Q: The target is SaV-like, with this sequence: MLKQTTTHRPLYEIATEIRRDWSAQKKQFPYAAPYREAMADLTHISDMYGADTAQSVVLYFLSNAASWRGDTAKRIKQELKDIVKANGYKM

The starting binder is an antibody Fv, its heavy (H:) and light (L:) chains each numbered sequentially: VH: QVQLVQSGAEVKKPGSSVKVSCKASGYNVLLSEISWVRQAPGQGLEYLGIIPLINGKSNYNEKFKGRVTITADKSTSTAYMELSSLRSEDTAVYYCARFIQYDPDLLENIDVWGQGTMVTVSS VL: DVVMTQSPLSLPVTLGQPASISCRSSQSLTLDEEDTMLYWFQQRPGQSPRRLIYKASNRDSGVPDRFSGSGSGTDFTLKISRVEAEDVGVYYCMQSVQLPFTFGQGTKLEIK

The two are predicted to dock like this:
């Protein structure tokens, strides 16, 4: 355990599930795709992505993923929201 | 918030190239996606392509593949659009813009447009 | 490419009267049952374009409530309930379902 801090599954694993759901829906979601790809390089919400934070990458994914809908989308969007909240982001 | 400032007007000869810059400024600027749109005099809007500053992986309108190159420099938060083998019909105002989809539970998403760059191609 | 067709291309309107602009897409813009990736832009003379409506029916911040968008699937409408002098310009619909994003031809709104 990460010294009693809240843990989450790896961001790259979430990105893989997103990619699979987009393929299943036969959709590309062009506004969100670059941020999904960036998440594929990340493990923990506290990681850095160049000069940006993994948290910012997740927030930009969420803000650009409005057209991605369905049961999987709803669940994953909520999972990502919970991750950023646990990391101290105030919505 | 994010601002987009473009390079100045250009006059070019047929067969040459032009490279227009678009500098993004404001917080969270490196996460911006920059679209390029042009408008010939008296004509409608035409989409050229898009580049997310976060990864630099551009996508082009296939109409312009082979002549348009869209790139980014993360260190300066600047996107570039280069159009080669210029023709008189490439005379247009070239805009960079950020298009965003709103999610009301998240960050404020508003579209932002650069001021436009007039490119004139004449003999 | 998704083809966007606007009607009319020229729209002279008397001040204070309603205006209606139609946009049709060559394929459905409705994703996942609810979201429709259709946008309306206004370009006043001499200015950069400005987004008015996102997702077919949602007004951007600062857009007057006399503007409304409606439609789903392939048929969309922008309405102005009472045209004002500052509404002069060209209106474009755009789809963001797939790259490249594509615009309608534009509808030039003029005061007669």
């Amino acid at each position: 355990m990460l010294k009693q801090t809240t843990t989450h599954r790896p961001l790259y694993e979430i990105a893989t599930e997103i990619r699979r759901d987009w393929s299943a829906q036969k959709k590309q979601f062009p506004y969100a795709a670059p941020y999904r790809e960036a998440m594929a390089d990340l493990t923990h919400i506290s990681d850095m992505y160049g000069a940006d934070t993994a948290q910012s990458v997740v927030l930009y994914f969420l803000s650009n993923a409005a057209s991605w809908r369905g049961d999987t989308a709803k669940r994953i969007k909520q999972e990502l929201k919970d991750i950023v909240k646990a990391n101290g982001y105030k919505m | 918030q994010v601002q987009l400032v473009q390079s100045g007007a250009e006059v070019k000869k047929p067969g040459s190239s032009v490279k227009v810059s678009c500098k993004a400024s404001g917080y969270n600027v490196l996460l911006s996606e920059i679209s390029w749109v042009r408008q010939a005099p008296g004509q409608g809007l035409e989409y050229l392509g898009i580049i997310p500053l976060i990864n630099g992986k551009s996508n082009y309108n296939e109409k312009f593949k082979g002549r348009v190159t869209i790139t980014a420099d993360k260190s300066t938060s600047t996107a570039y659009m280069e159009l080669s083998s210029l023709r008189s019909e490439d005379t247009a105002v070239y805009y960079c813009a950020r298009f965003i989809q709103y999610d009301p539970d998240l960050l404020e998403n508003i579209d932002v447009w650069g001021q436009g760059t007039m490119v004139t191609v004449s003999s | 490419d998704v083809v966007m067709t606007q009607s009319p291309l020229s729209l002279p309107v008397t001040l204070g009267q309603p205006a209606s602009i139609s946009c049709r897409s060559s394929q459905s813009l409705t994703l996942d049952e609810e979201d429709t990736m259709l946008y309306w832009f206004q370009q006043r003379p001499g200015q950069s374009p400005r987004r008015l409506i996102y997702k077919a029916s949602n007004r951007d911040s600062g857009v007057p409530d006399r503007f409304s968008g409606s439609g789903s699937g392939t048929d969309f409408t922008l309405k102005i309930s009472r045209v004002e002098a500052e509404d002069v310009g060209v209106y474009y619909c755009m789809q963001s379902v797939q790259l490249p994003f594509t615009f309608g031809q534009g509808t030039k709104l003029e005061i007669k």

A: Every structure and binding outcome here is computed rather than measured.

Q: Is L:Leu31Ile + L:Asp32Ser bad news for binding?

A: No, the prediction is neutral, so the starting design remains the template. Neither of these CDR-L1 positions holds a steady contact beforehand. L:Ile31 settles against target Ser67 and Arg69, with a backbone hydrogen bond to the latter, while L:Ser32 stays unengaged. Elsewhere, H:Ile54 meets target Pro34 and H:Lys57 forms a salt bridge with target Glu37. The contacts don't explain why these additions bring no gain.

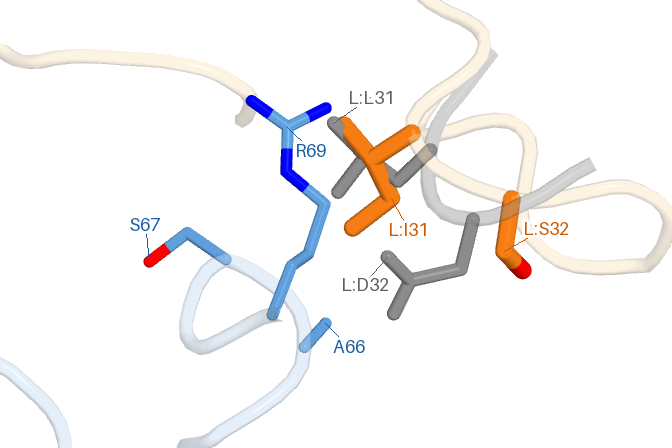
L:Leu31Ile + L:Asp32Ser near target Ala66, Ser67 and Arg69, with the old binder laid onto the new pose, old side chains gray, new ones orange and target residues blue. Dashes in these pictures mark polar contacts in a single prediction; the text counts only contacts that most of the models share.

Q: If you tried H:Asp103Arg, what would you anticipate?

A: Essentially no change in predicted binding, and the template stays. The aspartate in CDR-H3 has no lasting partner, whereas arginine lies against target Tyr60 and hydrogen-bonds to it. L:Leu31 also reaches target Ser67, and L:Ser96 makes a backbone hydrogen bond to target Tyr31. The pose shifts, however, so this may simply be a different arrangement of similar quality.

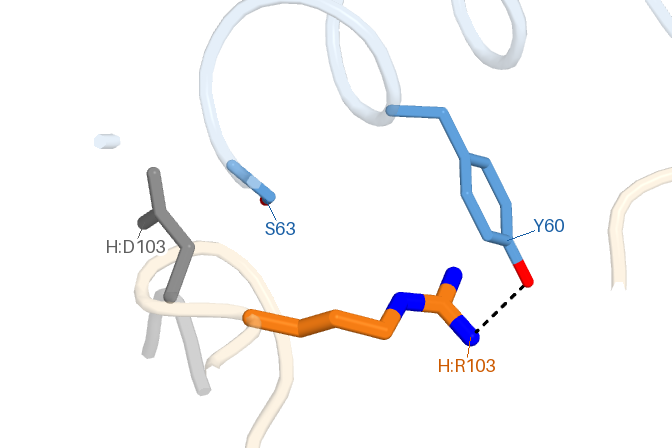
H:Asp103Arg near target Tyr60 and Ser63, with the old binder laid onto the new pose.

Q: Would H:Ile54Lys strengthen the binder's grip?

A: No, it weakens the predicted grip and is dropped. This CDR-H2 isoleucine rests against target Tyr35 and Tyr49, whose aromatic rings suit a nonpolar neighbor. Lysine would put a charge there, which is probably costly to shield from water. That is an inference, since the candidate cannot be placed reliably on the target.

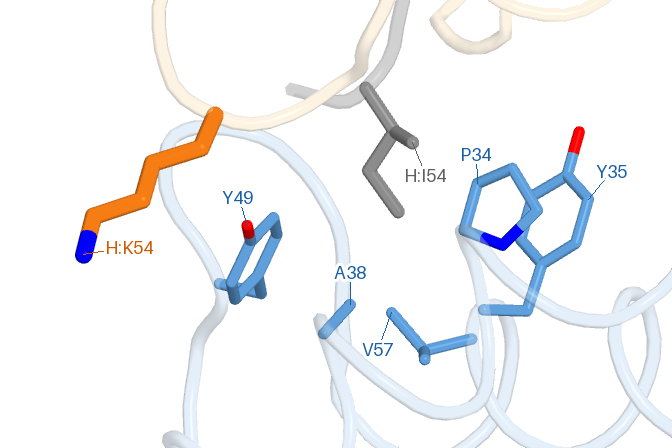
H:Ile54Lys laid onto the template's pose, near target Pro34, Tyr35 and Tyr49.

Q: Should I prioritize H:Asn55Trp when choosing which binders to make?

A: No, predicted binding falls, so the template keeps asparagine. This CDR-H2 residue only grazes target Pro34 and Glu37, yet with tryptophan no dependable pose emerges. A small polar side chain may suit the space beside that glutamate better than a bulky ring.

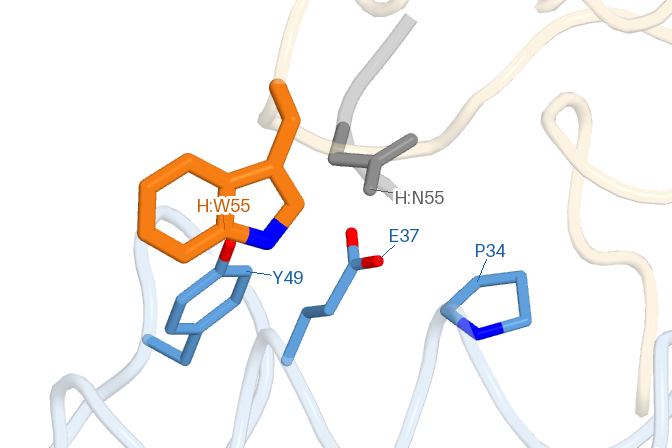
H:Asn55Trp laid onto the template's pose, near target Pro34, Glu37 and Tyr49.

Q: Predict the direction in which H:Leu107Tyr shifts affinity.

A: Neither direction: computed affinity is about the same, and the template is unchanged. The CDR-H3 leucine has no consistent contact, while tyrosine makes a backbone hydrogen bond to target Tyr89. A new hydrogen bond often just replaces one to water, which could be why nothing is gained.

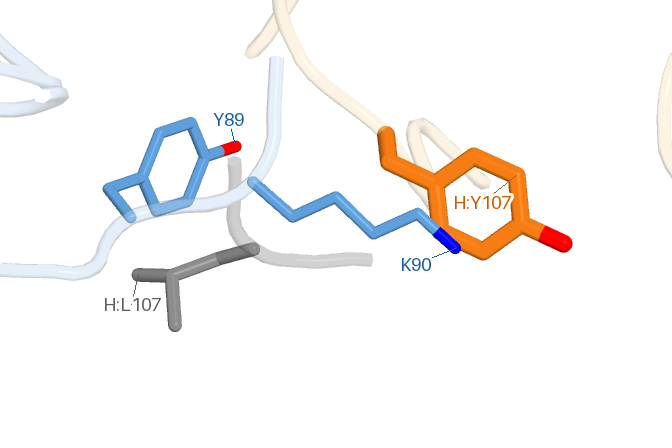
H:Leu107Tyr near target Tyr89 and Lys90, with the old binder laid onto the new pose.

Q: Frankly, does L:Asp35Asn hurt binding?

A: No, predicted binding rises sharply, and this candidate becomes the template. The CDR-L1 aspartate has no stable contact, but asparagine sits against target Ala66. The side chains are similar in size, so the likely benefit is losing a negative charge that resists approaching a nonpolar surface.

The heavy chain gains contacts too. H:Asn28 hydrogen-bonds to target Asp52, H:Lys57 forms a salt bridge with target Glu37, and H:Leu107 meets target Leu59, suggesting that the whole interface seats better.

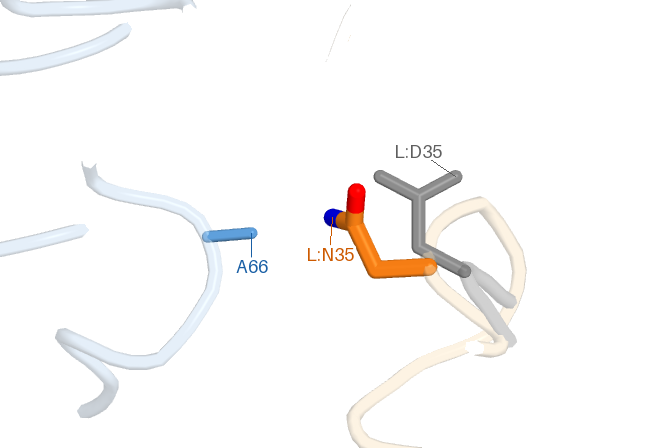
L:Asp35Asn beside target Ala66, with the old binder laid onto the new pose.

Q: What outcome would you expect from H:Asn55Ile?

A: A steep decline in predicted binding, so it isn't kept. In the current template, this asparagine lies against target Pro34, while the isoleucine candidate has no trustworthy pose. Isoleucine is much smaller than tryptophan, so bulk alone is unlikely to explain both losses. The polar amide may matter, or the loop may need a backbone shape that asparagine adopts more easily.

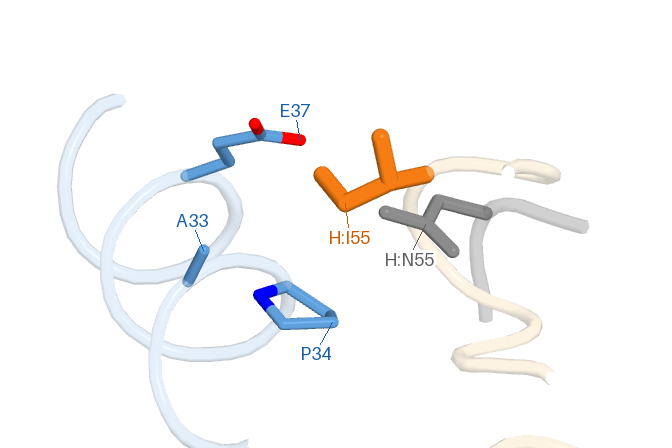
H:Asn55Ile laid onto the template's pose, near target Ala33, Pro34 and Glu37.

Q: Would L:Phe101Tyr tighten the hold on the target?

A: No, the modelled hold weakens, and the template stands. Either ring at this CDR-L3 position contacts target Tyr31, but the candidate loses the hydrogen bond between H:Asn28 and target Asp52. Tyrosine adds only a hydroxyl, which may be awkward to accommodate here. The local contacts don't show how that affects the heavy chain.

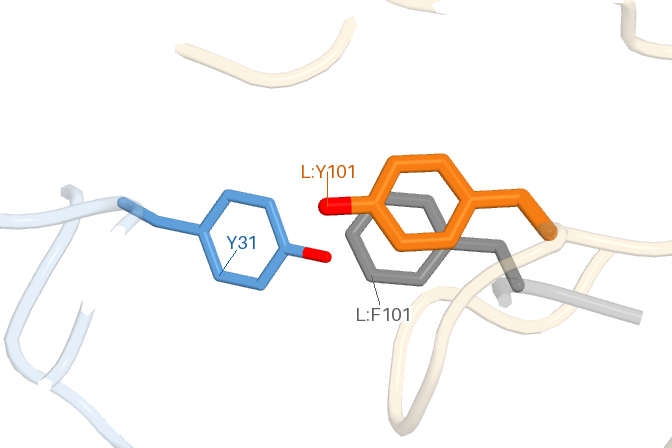
L:Phe101Tyr beside target Tyr31.

Q: Does H:Leu31Trp + H:Leu106Phe deserve priority?

A: No, predicted binding falls a long way, and the pair is set aside. H:Leu31, in CDR-H1, nestles among target Tyr35, Asp52, Ser56 and Tyr60, with a backbone hydrogen bond to that Tyr35. H:Leu106, in CDR-H3, lies against target Leu59, Leu62 and Met91, with a backbone hydrogen bond to target Tyr89.

With both replaced, the binder's placement becomes uncertain. Larger rings plausibly overcrowd sites that leucine already fills, though either mutation could be responsible.

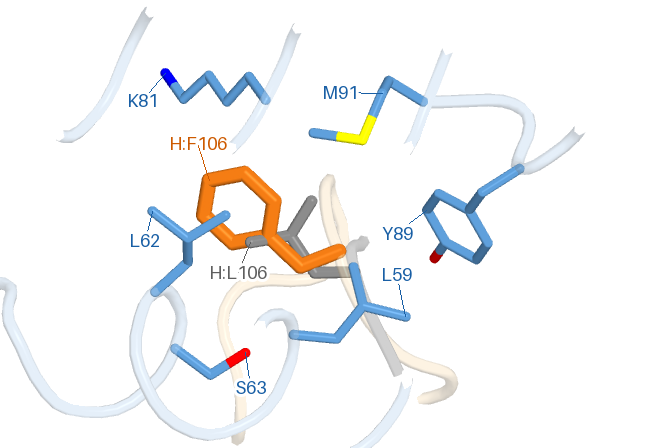
H:Leu106Phe with nearby target residues, including Leu59, Leu62, Tyr89 and Met91.

Q: Which way does H:Glu33Ile move affinity?

A: Upward: predicted affinity rises, making this the new template. The CDR-H1 glutamate hydrogen-bonds to target Tyr35. Isoleucine gives up that bond and instead presses against target Tyr31 and Tyr35. Nonpolar contact with these rings seems to be worth more than a hydrogen bond that brings a charge with it.

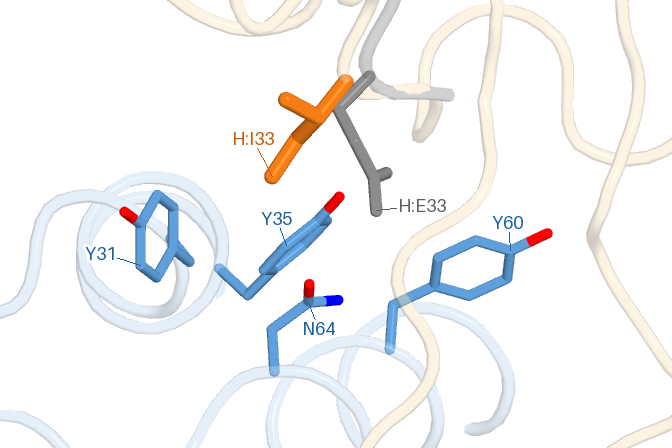
H:Glu33Ile near target Tyr31, Tyr35, Tyr60 and Asn64.

Q: Is H:Ile100Phe + L:Phe101Ile bad news?

A: No, predicted binding improves greatly, and both mutations enter the template. In CDR-H3, H:Ile100 only brushes target Asn64, whereas H:Phe100 rests against target Tyr31. Meanwhile L:Ile101 keeps just a faint touch on that tyrosine, so its aromatic partner effectively passes from the light chain to the heavy.

H:Gln101 gains hydrogen bonds to target Tyr35 and Asn64, as does H:Asp103 to target Tyr60. In exchange, H:Asn28 lets go of target Asp52 and Tyr60, and H:Ile33 leaves target Tyr35. A better-seated CDR-H3 may outweigh those losses, but neither mutation can be credited alone.

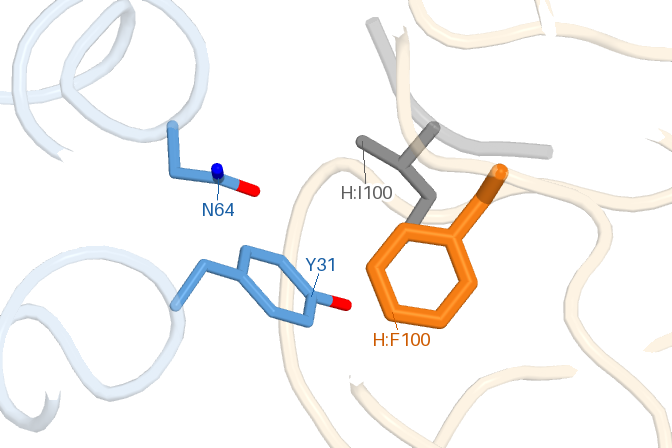
H:Ile100Phe near target Tyr31 and Asn64.

Q: What would you anticipate from H:Pro104Gly?

A: A large decline in computed binding, so proline stays. This CDR-H3 residue fits against target Leu59 and Tyr60 and makes a backbone hydrogen bond to target Tyr89. Glycine keeps none of that, and the hydrogen bonds from H:Gln101 and H:Asp103 disappear too. H:Asn28 regains its contacts and H:Leu31 reaches target Val57, without making up the difference. Glycine removes both a nonpolar ring and a backbone restraint, which probably loosens the loop.

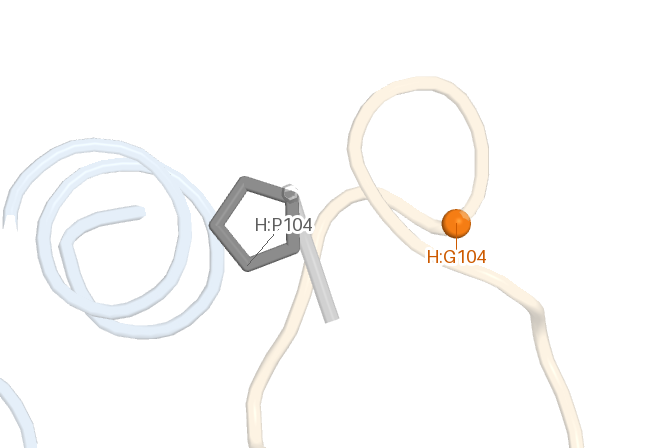
H:Pro104Gly with the old binder laid onto the new pose and no target residue close enough to draw.

Q: Would H:Leu31Ile + H:Asn55Gln strengthen the grip?

A: No, the predicted grip is far weaker, and neither is carried forward. H:Ile31 retains most of leucine's contacts, including the backbone hydrogen bond, but loses target Ser56. H:Gln55 touches target Pro34 and Glu37, but lacks the hydrogen bond that asparagine makes to that glutamate in this template.

CDR-H3 changes as well: H:Gln101 loses target Asn64, H:Asp103 loses target Tyr60, and H:Pro104 loses target Leu59. New contacts from H:Ile33, H:Asp105 and H:Leu106 don't compensate. Even modest changes in branching or length may disturb the fit, though the two effects can't be separated.

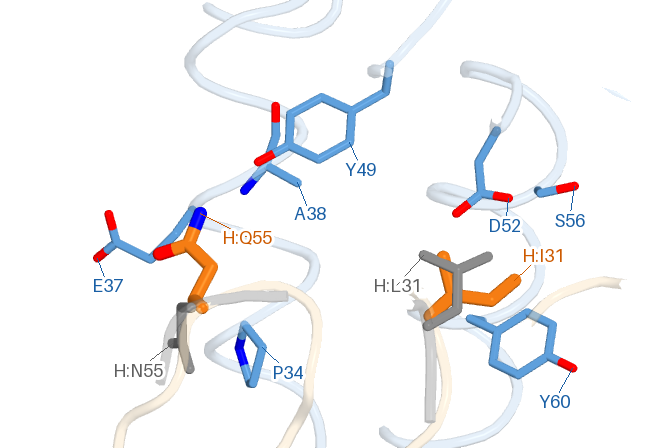
H:Leu31Ile + H:Asn55Gln with nearby target residues, including Pro34, Glu37, Asp52, Ser56 and Tyr60.

Q: Should H:Gln101Tyr be high on my list to make?

A: No, expected binding drops sharply, so the template keeps glutamine. Its amide can both donate and accept hydrogen bonds, and this CDR-H3 residue links target Tyr35 and Asn64. Tyrosine merely skims target Tyr60. H:Arg98 and H:Asp103 also lose their hydrogen bonds to that residue, and H:Ile50 parts from target Tyr31, although H:Asn28 and H:Ile33 recover earlier contacts. The rigid ring probably cannot fit where the amide does.

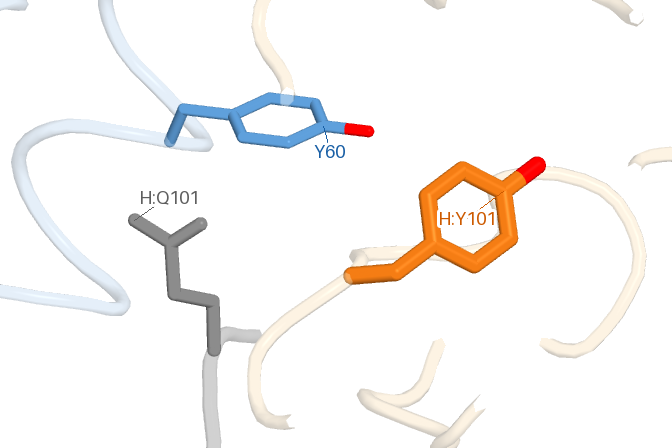
H:Gln101Tyr beside target Tyr60, with the old binder laid onto the new pose.

Q: In which direction would H:Pro104Val shift affinity?

A: Downward: predicted affinity drops, though less than with glycine, and the template is retained. Valine preserves proline's contacts with target Leu59, Tyr60 and Tyr89, and H:Asn28 re-engages, but H:Asp103 loses its hydrogen bond to target Tyr60. Together, the two substitutions suggest that nonpolar bulk does part of proline's job and backbone restraint does the rest.

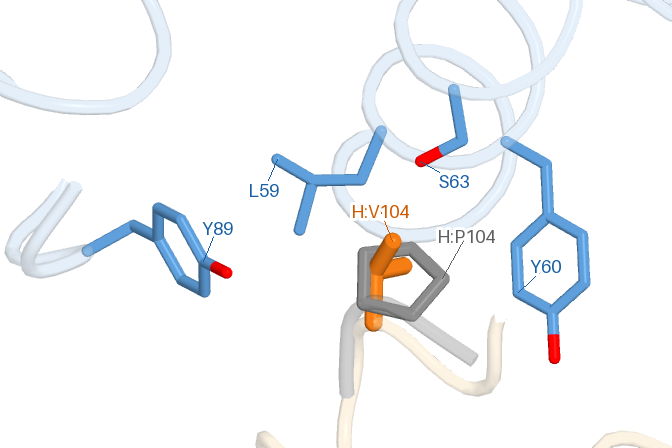
H:Pro104Val near target Leu59, Tyr60, Ser63 and Tyr89.

Q: Which candidate comes out best overall?

A: The one carrying H:Glu33Ile + H:Ile100Phe + L:Asp35Asn + L:Phe101Ile. It is predicted to bind far better than the start, and its interface is modelled with confidence.

Its sequence is: VH: QVQLVQSGAEVKKPGSSVKVSCKASGYNVLLSIISWVRQAPGQGLEYLGIIPLINGKSNYNEKFKGRVTITADKSTSTAYMELSSLRSEDTAVYYCARFFQYDPDLLENIDVWGQGTMVTVSS VL: DVVMTQSPLSLPVTLGQPASISCRSSQSLTLDEENTMLYWFQQRPGQSPRRLIYKASNRDSGVPDRFSGSGSGTDFTLKISRVEAEDVGVYYCMQSVQLPITFGQGTKLEIK

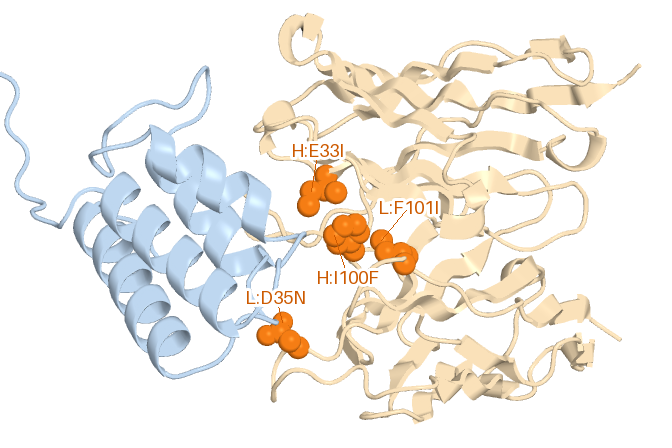
The whole final complex, with the target pale blue, the binder pale orange and side chains that differ from the start as orange spheres.

Q: What does this target want from a binder?

A: The predictions favor nonpolar side chains around its tyrosines. Target Tyr31 is surrounded by H:Ile33, H:Ile50, L:Leu99 and H:Phe100, the last favored in combination with L:Ile101. H:Leu31 fits against target Tyr35 and Tyr60, H:Ile54 against target Pro34 and Tyr49, and the rigid H:Pro104 against target Leu59 and Tyr60.

They also favor well-placed polar groups: H:Gln101 bridging target Tyr35 and Asn64, H:Arg98 and H:Asp103 bonding to target Tyr60, and H:Asn55 and H:Lys57 pairing with target Glu37. Beside target Ala66, neutral L:Asn35 is preferred to aspartate.

They argue against glutamate at H:33, lysine at H:54, hydrophobic replacements for H:Asn55, tyrosine at H:101 or L:101, losing H:Pro104, and enlarging H:Leu31 and H:Leu106 together. Extra contacts alone often leave predicted binding unchanged, so each mutation is best judged by what happens across the whole interface.